The target was a TIGR02449 family protein from Marinobacter.

Target sequence: MTGLASALIVTHTYITVVGHVMEQSEVQALADKLDKLIERCEKLEKDNALLRELQDDWNRERAQLMHKNDLAKNKIEAMIGRLRALEHH

Starting minibinder sequence: FEEHLRTAKRNADGLEENIGGSARTRMMYLYKIRKALTKMIGAASSEAARRILRRVRGKITDLLEAMKANSDLSPEEEAELEAIDSDDN

Predicted structure:
Amino acid sequence: MTGLASALIVTHTYITVVGHVMEQSEVQALADKLDKLIERCEKLEKDNALLRELQDDWNRERAQLMHKNDLAKNKIEAMIGRLRALEHH
Amino acid sequence: FEEHLRTAKRNADGLEENIGGSARTRMMYLYKIRKALTKMIGAASSEAARRILRRVRGKITDLLEAMKANSDLSPEEEAELEAIDSDDN
Repeated sequence: MTGLASALIVTHTYITVVGHVMEQSEVQALADKLDKLIERCEKLEKDNALLRELQDDWNRERAQLMHKNDLAKNKIEAMIGRLRALEHH
Repeated sequence: FEEHLRTAKRNADGLEENIGGSARTRMMYLYKIRKALTKMIGAASSEAARRILRRVRGKITDLLEAMKANSDLSPEEEAELEAIDSDDN
């Protein structure tokens, strides 16, 4: 009786420990796969942020060119106005 | 537990297959994976497994927060993706 009860206890303990090891092993494998996927996603986010920064730079450059065009237009208009004033003397 | 593990694996495979897709698509899979990890943590029998799962879930949460900060998604689109994580069936 005691020997049989001891064998059953050892068997239940072994099965429980093996079950925890199998669970941990499958969880670790999933975690490893997810770690790699997370790294790939982080790299893509970094690359996207860089492209957005370049787009912002291009937008600022376009705004500067528009401003220079406006200044040139205003200078021409001022010159025309000055010539018109001279015509009235 | 095992059902949730299969769900996490399926969505990890989906993310890998769609890694070149839109950020919205990647976020969708990441929210589904995080939900499955949360359910696995609740069903896990060992603390070692829960510790591993919490670590990866935390990394996914950090990645999702960074992606939300950098995305051009509308508030409605963000709400739809976040609803995936809160949807219990």

Every structure and every change in binding described here came from a computer model judging predicted interfaces, and none was measured.

In the first trial, the binder bearing M40F+A48S+K59S+L63I was predicted to perform much like the starting design, which remained the current lead. On the binder's first helix, Phe40 kept methionine's contact with the target's Leu30 and also reached Val27. On the second, Ser48 hydrogen-bonded to the target's Gln24, and Ile63 covered Ile38, Cys41 and Glu42 as leucine had. Ser59 gave up the salt bridge to the target's Asp35, and the binder's Ser46 lost its hydrogen bonds to Glu23. Gains and losses may have cancelled.

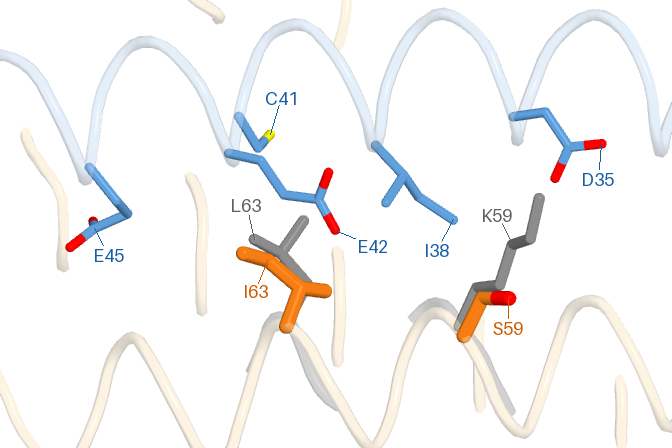
L63I and K59S near the target's Asp35, Ile38, Cys41, Glu42 and Glu45, with old side chains gray, new ones orange and target residues blue. Throughout, dashed lines are the polar contacts of just the one model drawn; the text follows the consensus of the predictions, so the two can differ.

The predicted consequence of A48S+R55F was preserved binding, and the lead stood. This time Ser48 only grazed the target's Gln24, while Phe55 traded arginine's salt bridge to Asp35 for no lasting contact. That bridge seemed dispensable here, perhaps because the binder's Lys59 also paired with Asp35.

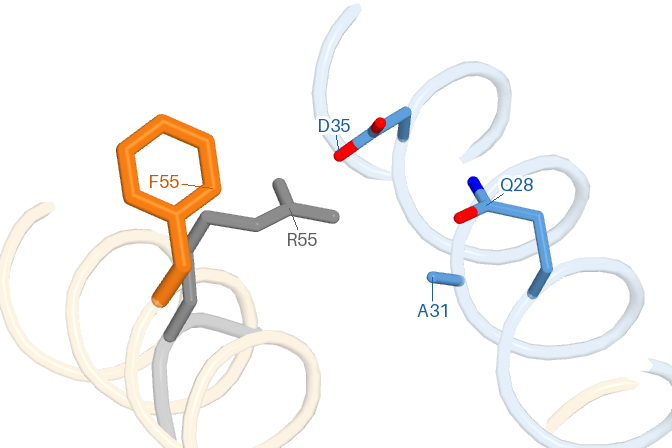
R55F beside the target's Gln28, Ala31 and Asp35.

Applied to this binder, A23E+L53R was predicted to be detrimental. Ala23, on the first helix, had hardly touched the target's Glu45, and glutamate there brought two negative charges together. Arg53 lost leucine's contact with the target's Val27, and the binder's Ala8 and Met40 came away from Leu30. Charge repulsion was a plausible cost, though the two swaps were not separated.

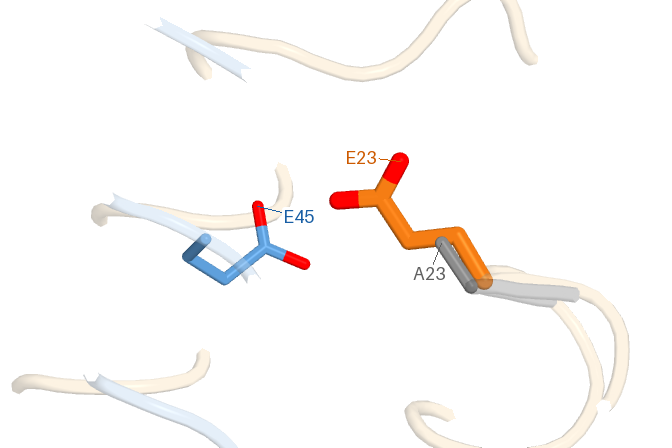
A23E and the target's Glu45.

Against the current lead, E3A+S45T came out equivalent in the model and was not kept. Position 3 had no regular contact with the target either way. In the loop between the binder's helices, Thr45 retained a hydroxyl group and reproduced serine's hydrogen bonds to the target's Glu23, although neighboring Ser46 lost a bond to that residue.

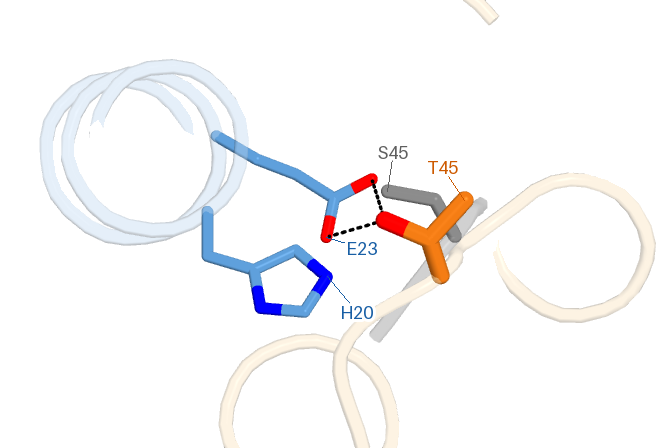
S45T with the target's His20 and Glu23.

The binder bearing R55K+I60P+L63A+M67E fell far short of the current lead in predicted binding. The model could not place it reliably, so only the old contacts offered clues. Arg55 had paired with the target's Asp35, Ile60 and Leu63 had covered Ile38, and Met67 had rested on Glu45. Proline tends to break a helix, alanine removes hydrophobic bulk, and Glu67 might have repelled Glu45, so several causes were possible.

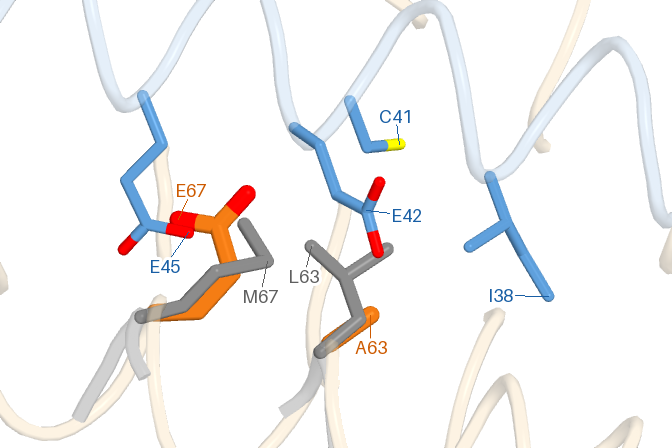
L63A and M67E with the target's Ile38, Cys41, Glu42 and Glu45.

The expected consequence of F1Y+A44L+A49V+L53T was weakened binding. Tyr1 kept phenylalanine's contacts and added a hydrogen bond to the target's Glu26, while Leu44 settled against Glu23. Val49 still met the target's Val27, but Thr53 only brushed it and the binder's Ile52 lost it. The new contacts did not yield a net gain, and no single swap could be blamed.

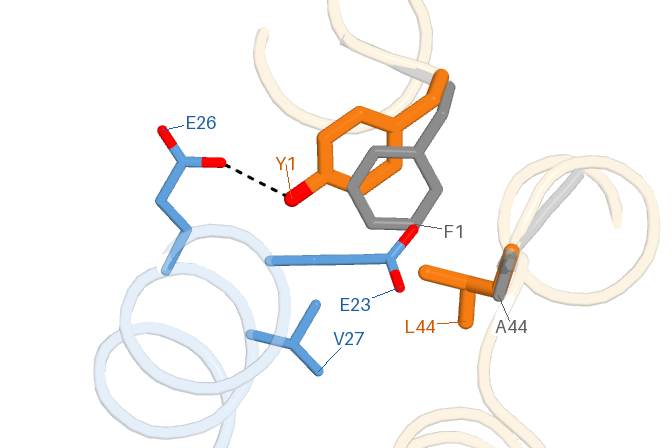
F1Y and A44L near the target's Glu23, Glu26 and Val27.

Applied to the same lead, F1Y+M40L+A49V+L53R was predicted to be severely detrimental, and no trustworthy complex emerged. All four original residues had lain against the target's Val27 or Leu30. Reshaping that hydrophobic patch from several sides while adding a charge may have spoiled the fit.

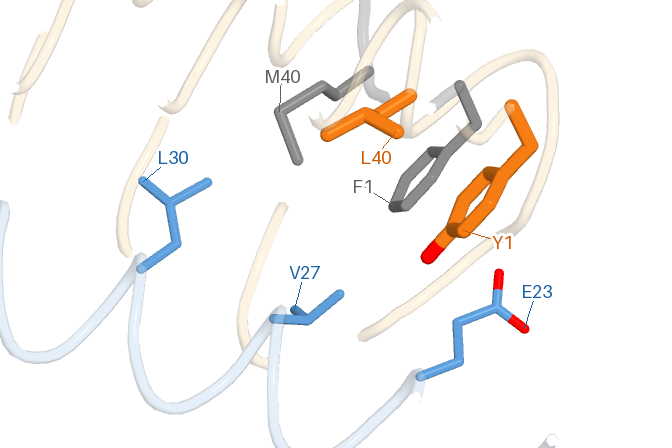
F1Y and M40L with the target's Glu23, Val27 and Leu30.

Compared with the current lead, R26S+L37E+A66H+M67Y was computed to be weaker. Ser26 lost arginine's packing on the target's Leu44 and its salt bridge to Glu45. Glu37 scarcely reached the target's Leu34, a poor partner for a charged group. His66 and Tyr67 both lay against Glu45, and the binder's Glu16 found Arg40, but these contacts apparently did not make up for the losses.

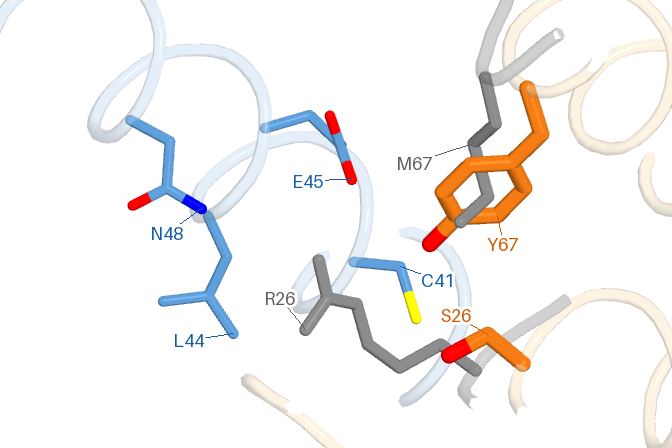
R26S and M67Y among the target's Cys41, Leu44, Glu45 and Asn48.

The binder bearing L5K+G21S+L53A+K59R outperformed the current lead in the model and took its place, carrying all four swaps forward. Lys5 exchanged leucine's contact with the target's Leu30 for a salt bridge to Glu26. Arg59 kept the bridge to Asp35 and also lay against Ile38, so it served both an acidic and a hydrophobic neighbor. Ser21, like glycine, made no steady contact. Ala53 nearly let go of the target's Val27, suggesting that the loss of this contact alone did not explain the earlier setbacks involving position 53. The credit belonged to the set.

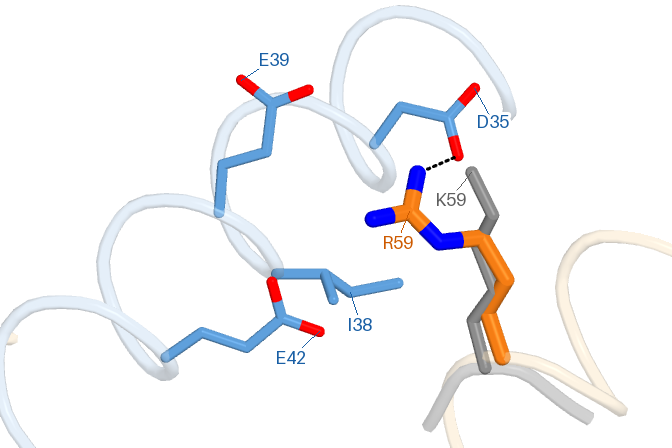
K59R beside the target's Asp35, Ile38, Glu39 and Glu42.

The modelled consequence of E2R+I52V was essentially unchanged binding, so neither swap was kept. Arg2 turned a like-charge encounter with the target's Glu26 into a salt bridge, and the smaller Val52 still covered Val27 and Gln28. The contacts did not explain why the better charge pairing brought no clear gain.

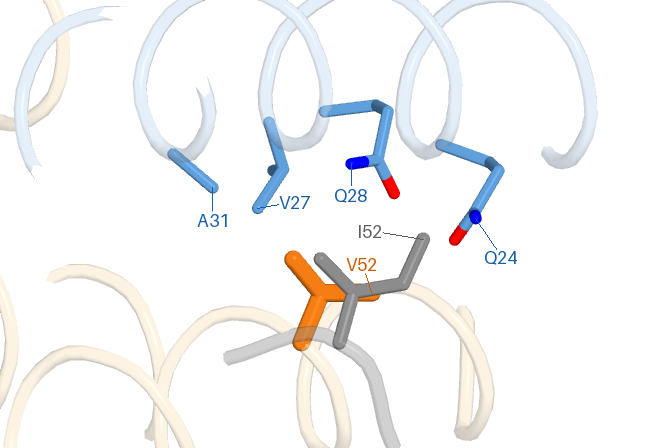
I52V with the target's Gln24, Val27, Gln28 and Ala31.

Applied to this lead, I52T+R59I was predicted to be highly detrimental, leaving the binder without a dependable placement. Threonine put a polar group where Ile52 had covered the target's Val27 and Gln28, and isoleucine could not replace Arg59's bridge to Asp35. Serine at 59 had been tolerated in an earlier combination, so loss of the charge was probably not the whole story.

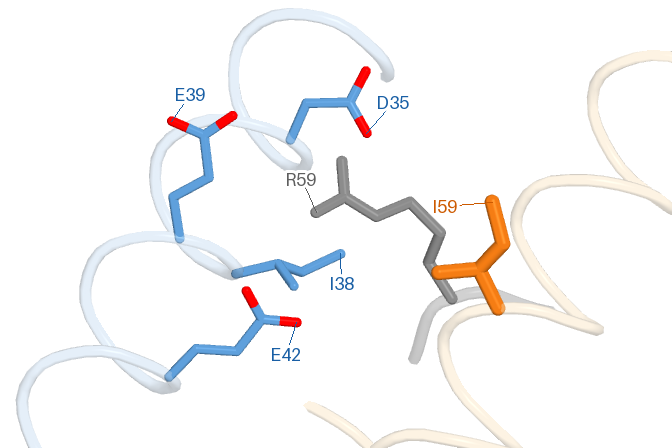
R59I, with the variant laid onto the earlier design's pose, near the target's Asp35, Ile38, Glu39 and Glu42.

Against the current lead, F1M+A23R was predicted to be far stronger, and both swaps passed into a new lead. Met1 gave up phenylalanine's contacts with the target's Glu23 and Val27. Arg23 formed a salt bridge with Glu45, where glutamate had earlier met a like charge, although it also came near the target's positive Arg52.

The binder shifted as well. Its Lys5 left the target's Glu26, while its Arg26 reached Leu4 and Leu8 and its Tyr29 reached Ile9, bringing the target's N-terminal helix into the interface. That added hydrophobic surface may explain much of the gain, though either swap could have prompted the move.

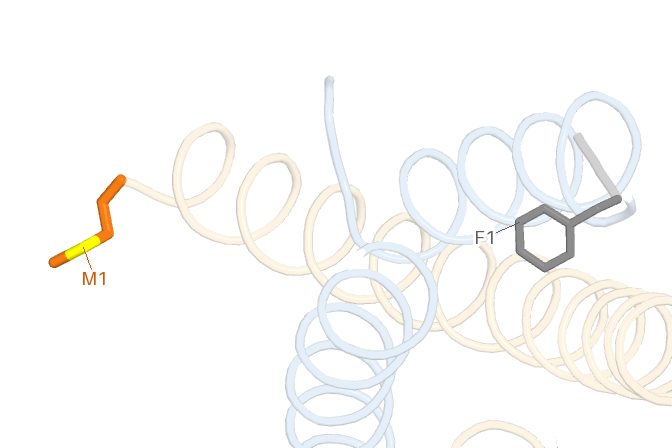
F1M, with the old binder laid onto the new pose and no target residue close enough to be drawn.

The binder bearing L37T+R55N underperformed the current lead in predicted binding. The shorter, more polar Thr37 hardly met the target's Leu34, echoing the earlier glutamate, and Asn55 lost the bridge to Asp35. The pose moved, and the binder's Arg26 and Tyr29 left the target's Leu4, Leu8 and Ile9. Since an earlier design had tolerated losing Arg55, position 37 was the likelier cause, though this was not isolated.

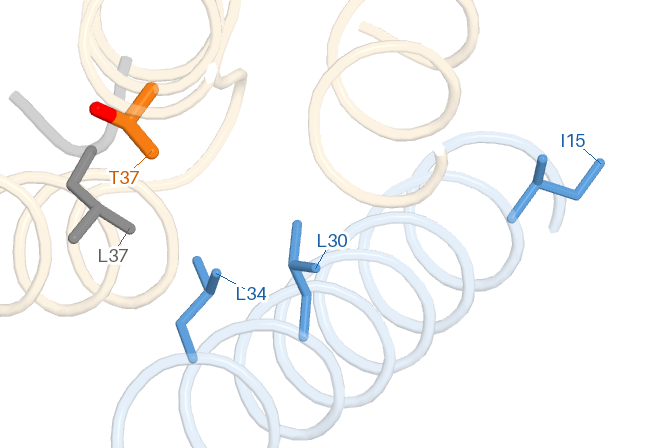
L37T with the target's Ile15, Leu30 and Leu34.

The predicted consequence of K32L+A49W was greatly weakened binding. Leu32 still lay against the target's His12, and Trp49 against Val27. Nearby, however, the binder's Met40 moved from Val27 to Ile15, Ala43 left His20, and Ile52 left Gln28. Tryptophan may have been too bulky for alanine's place, consistent with the poor showing of both combinations containing Val49.

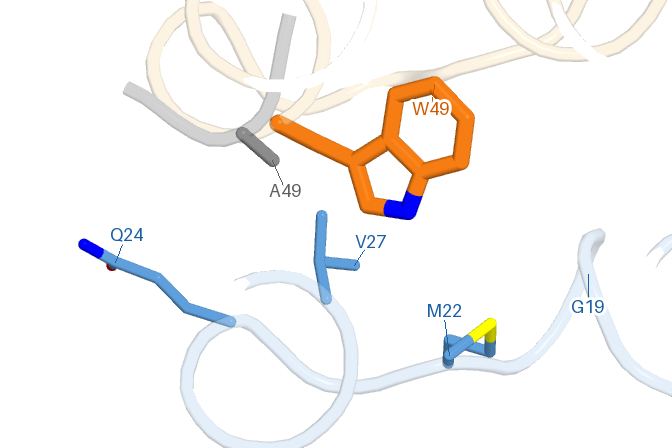
A49W near the target's Gly19, Met22, Gln24 and Val27.

Applied to this binder, E17A+K32R was expected to be detrimental. Position 17 had no stable contact before or after, while Arg32 kept lysine's charge but lost its packing on the target's His12. The binder shifted, its Met1 and Lys5 meeting the target's Glu23 and Glu26 as its Arg26 and Tyr29 released the N-terminal helix. The contacts left it unclear why such modest swaps moved the pose.

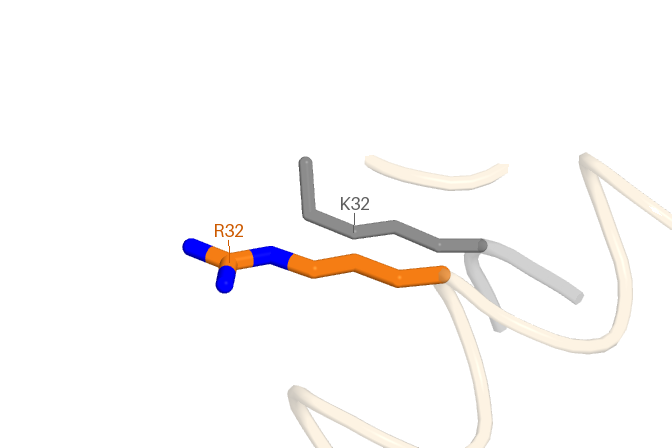
K32R, with the old binder laid onto the new pose and no target residue near enough to be drawn.

Compared with the current lead, I33V+A48F+V56Q+R59I was computed to be far weaker, with no credible docked arrangement. Ile33 had spanned the target's Leu8, His12 and Leu34, Val56 had covered Leu34, and Ala48 had sat against Gln24. Arg59 had by now been bridging both Asp35 and Glu42. Less hydrophobic cover, extra bulk at 48 and the missing charge could each have contributed.

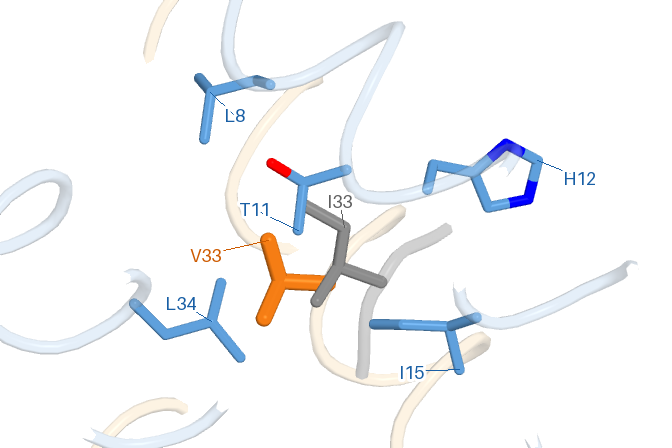
I33V, with the variant laid onto the earlier design's pose, among the target's Leu8, Thr11, His12, Ile15 and Leu34.

The binder bearing K5L+S22P+T25I+R59K was predicted to underperform the current lead. Leu5 restored packing on the target's Glu26 and Leu30, while Pro22 and Ile25 lost faint contacts with Ala5. Lys59 held Asp35 but lacked arginine's reach to Glu42 and Ile38. Once again the pose shifted away from the target's Leu4, Leu8 and Ile9, and the regained contacts apparently did not compensate.

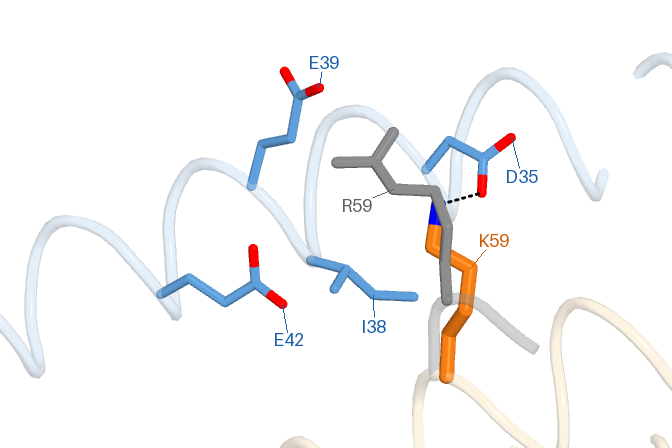
R59K beside the target's Asp35, Ile38, Glu39 and Glu42.

The best design overall carried F1M+L5K+G21S+A23R+L53A+K59R. It was predicted to bind far better than the start, with a confidently modelled interface.

Final sequence: MEEHKRTAKRNADGLEENIGSSRRTRMMYLYKIRKALTKMIGAASSEAARRIARRVRGRITDLLEAMKANSDLSPEEEAELEAIDSDDN

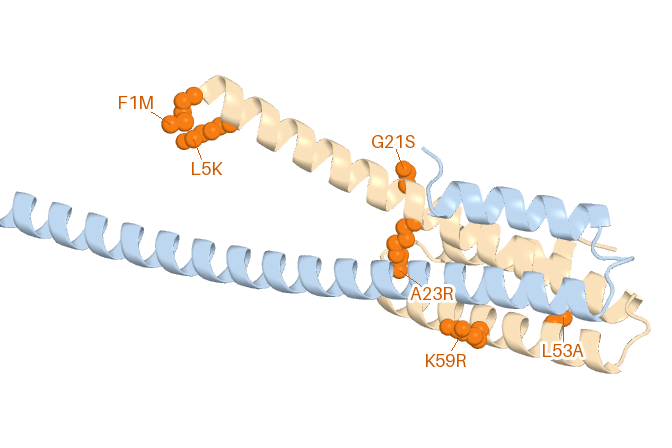
The whole final complex, with the target pale blue, the binder pale orange and side chains that differ from the start as orange spheres.

Taken together, the predictions favored a binder that covered the target's long helix and also held its N-terminal helix. The binder's Arg26, Tyr29, Lys32 and Ile33 supplied that second hold, laying long or aromatic side chains across the target's Leu4, Leu8, Ile9 and His12. Along the long helix, the model favored hydrophobic binder residues: Met40 and Ile52 on Val27, Leu37 and Val56 on Leu34, and Ile60 and Leu63 on Ile38. It also favored arginines facing the target's acids, at binder position 23 for Glu45 and at 59 for Asp35 and Glu42, with Arg55 seemingly less essential. Small residues appeared to suit positions 48 and 49.

The predictions argued against an acid facing the target's Glu45, polar replacements over Leu34, bulk at binder position 49, proline within the second helix, and changes that pulled the binder off the N-terminal helix. Because every trial combined swaps, these preferences remained inferences from groups of changes.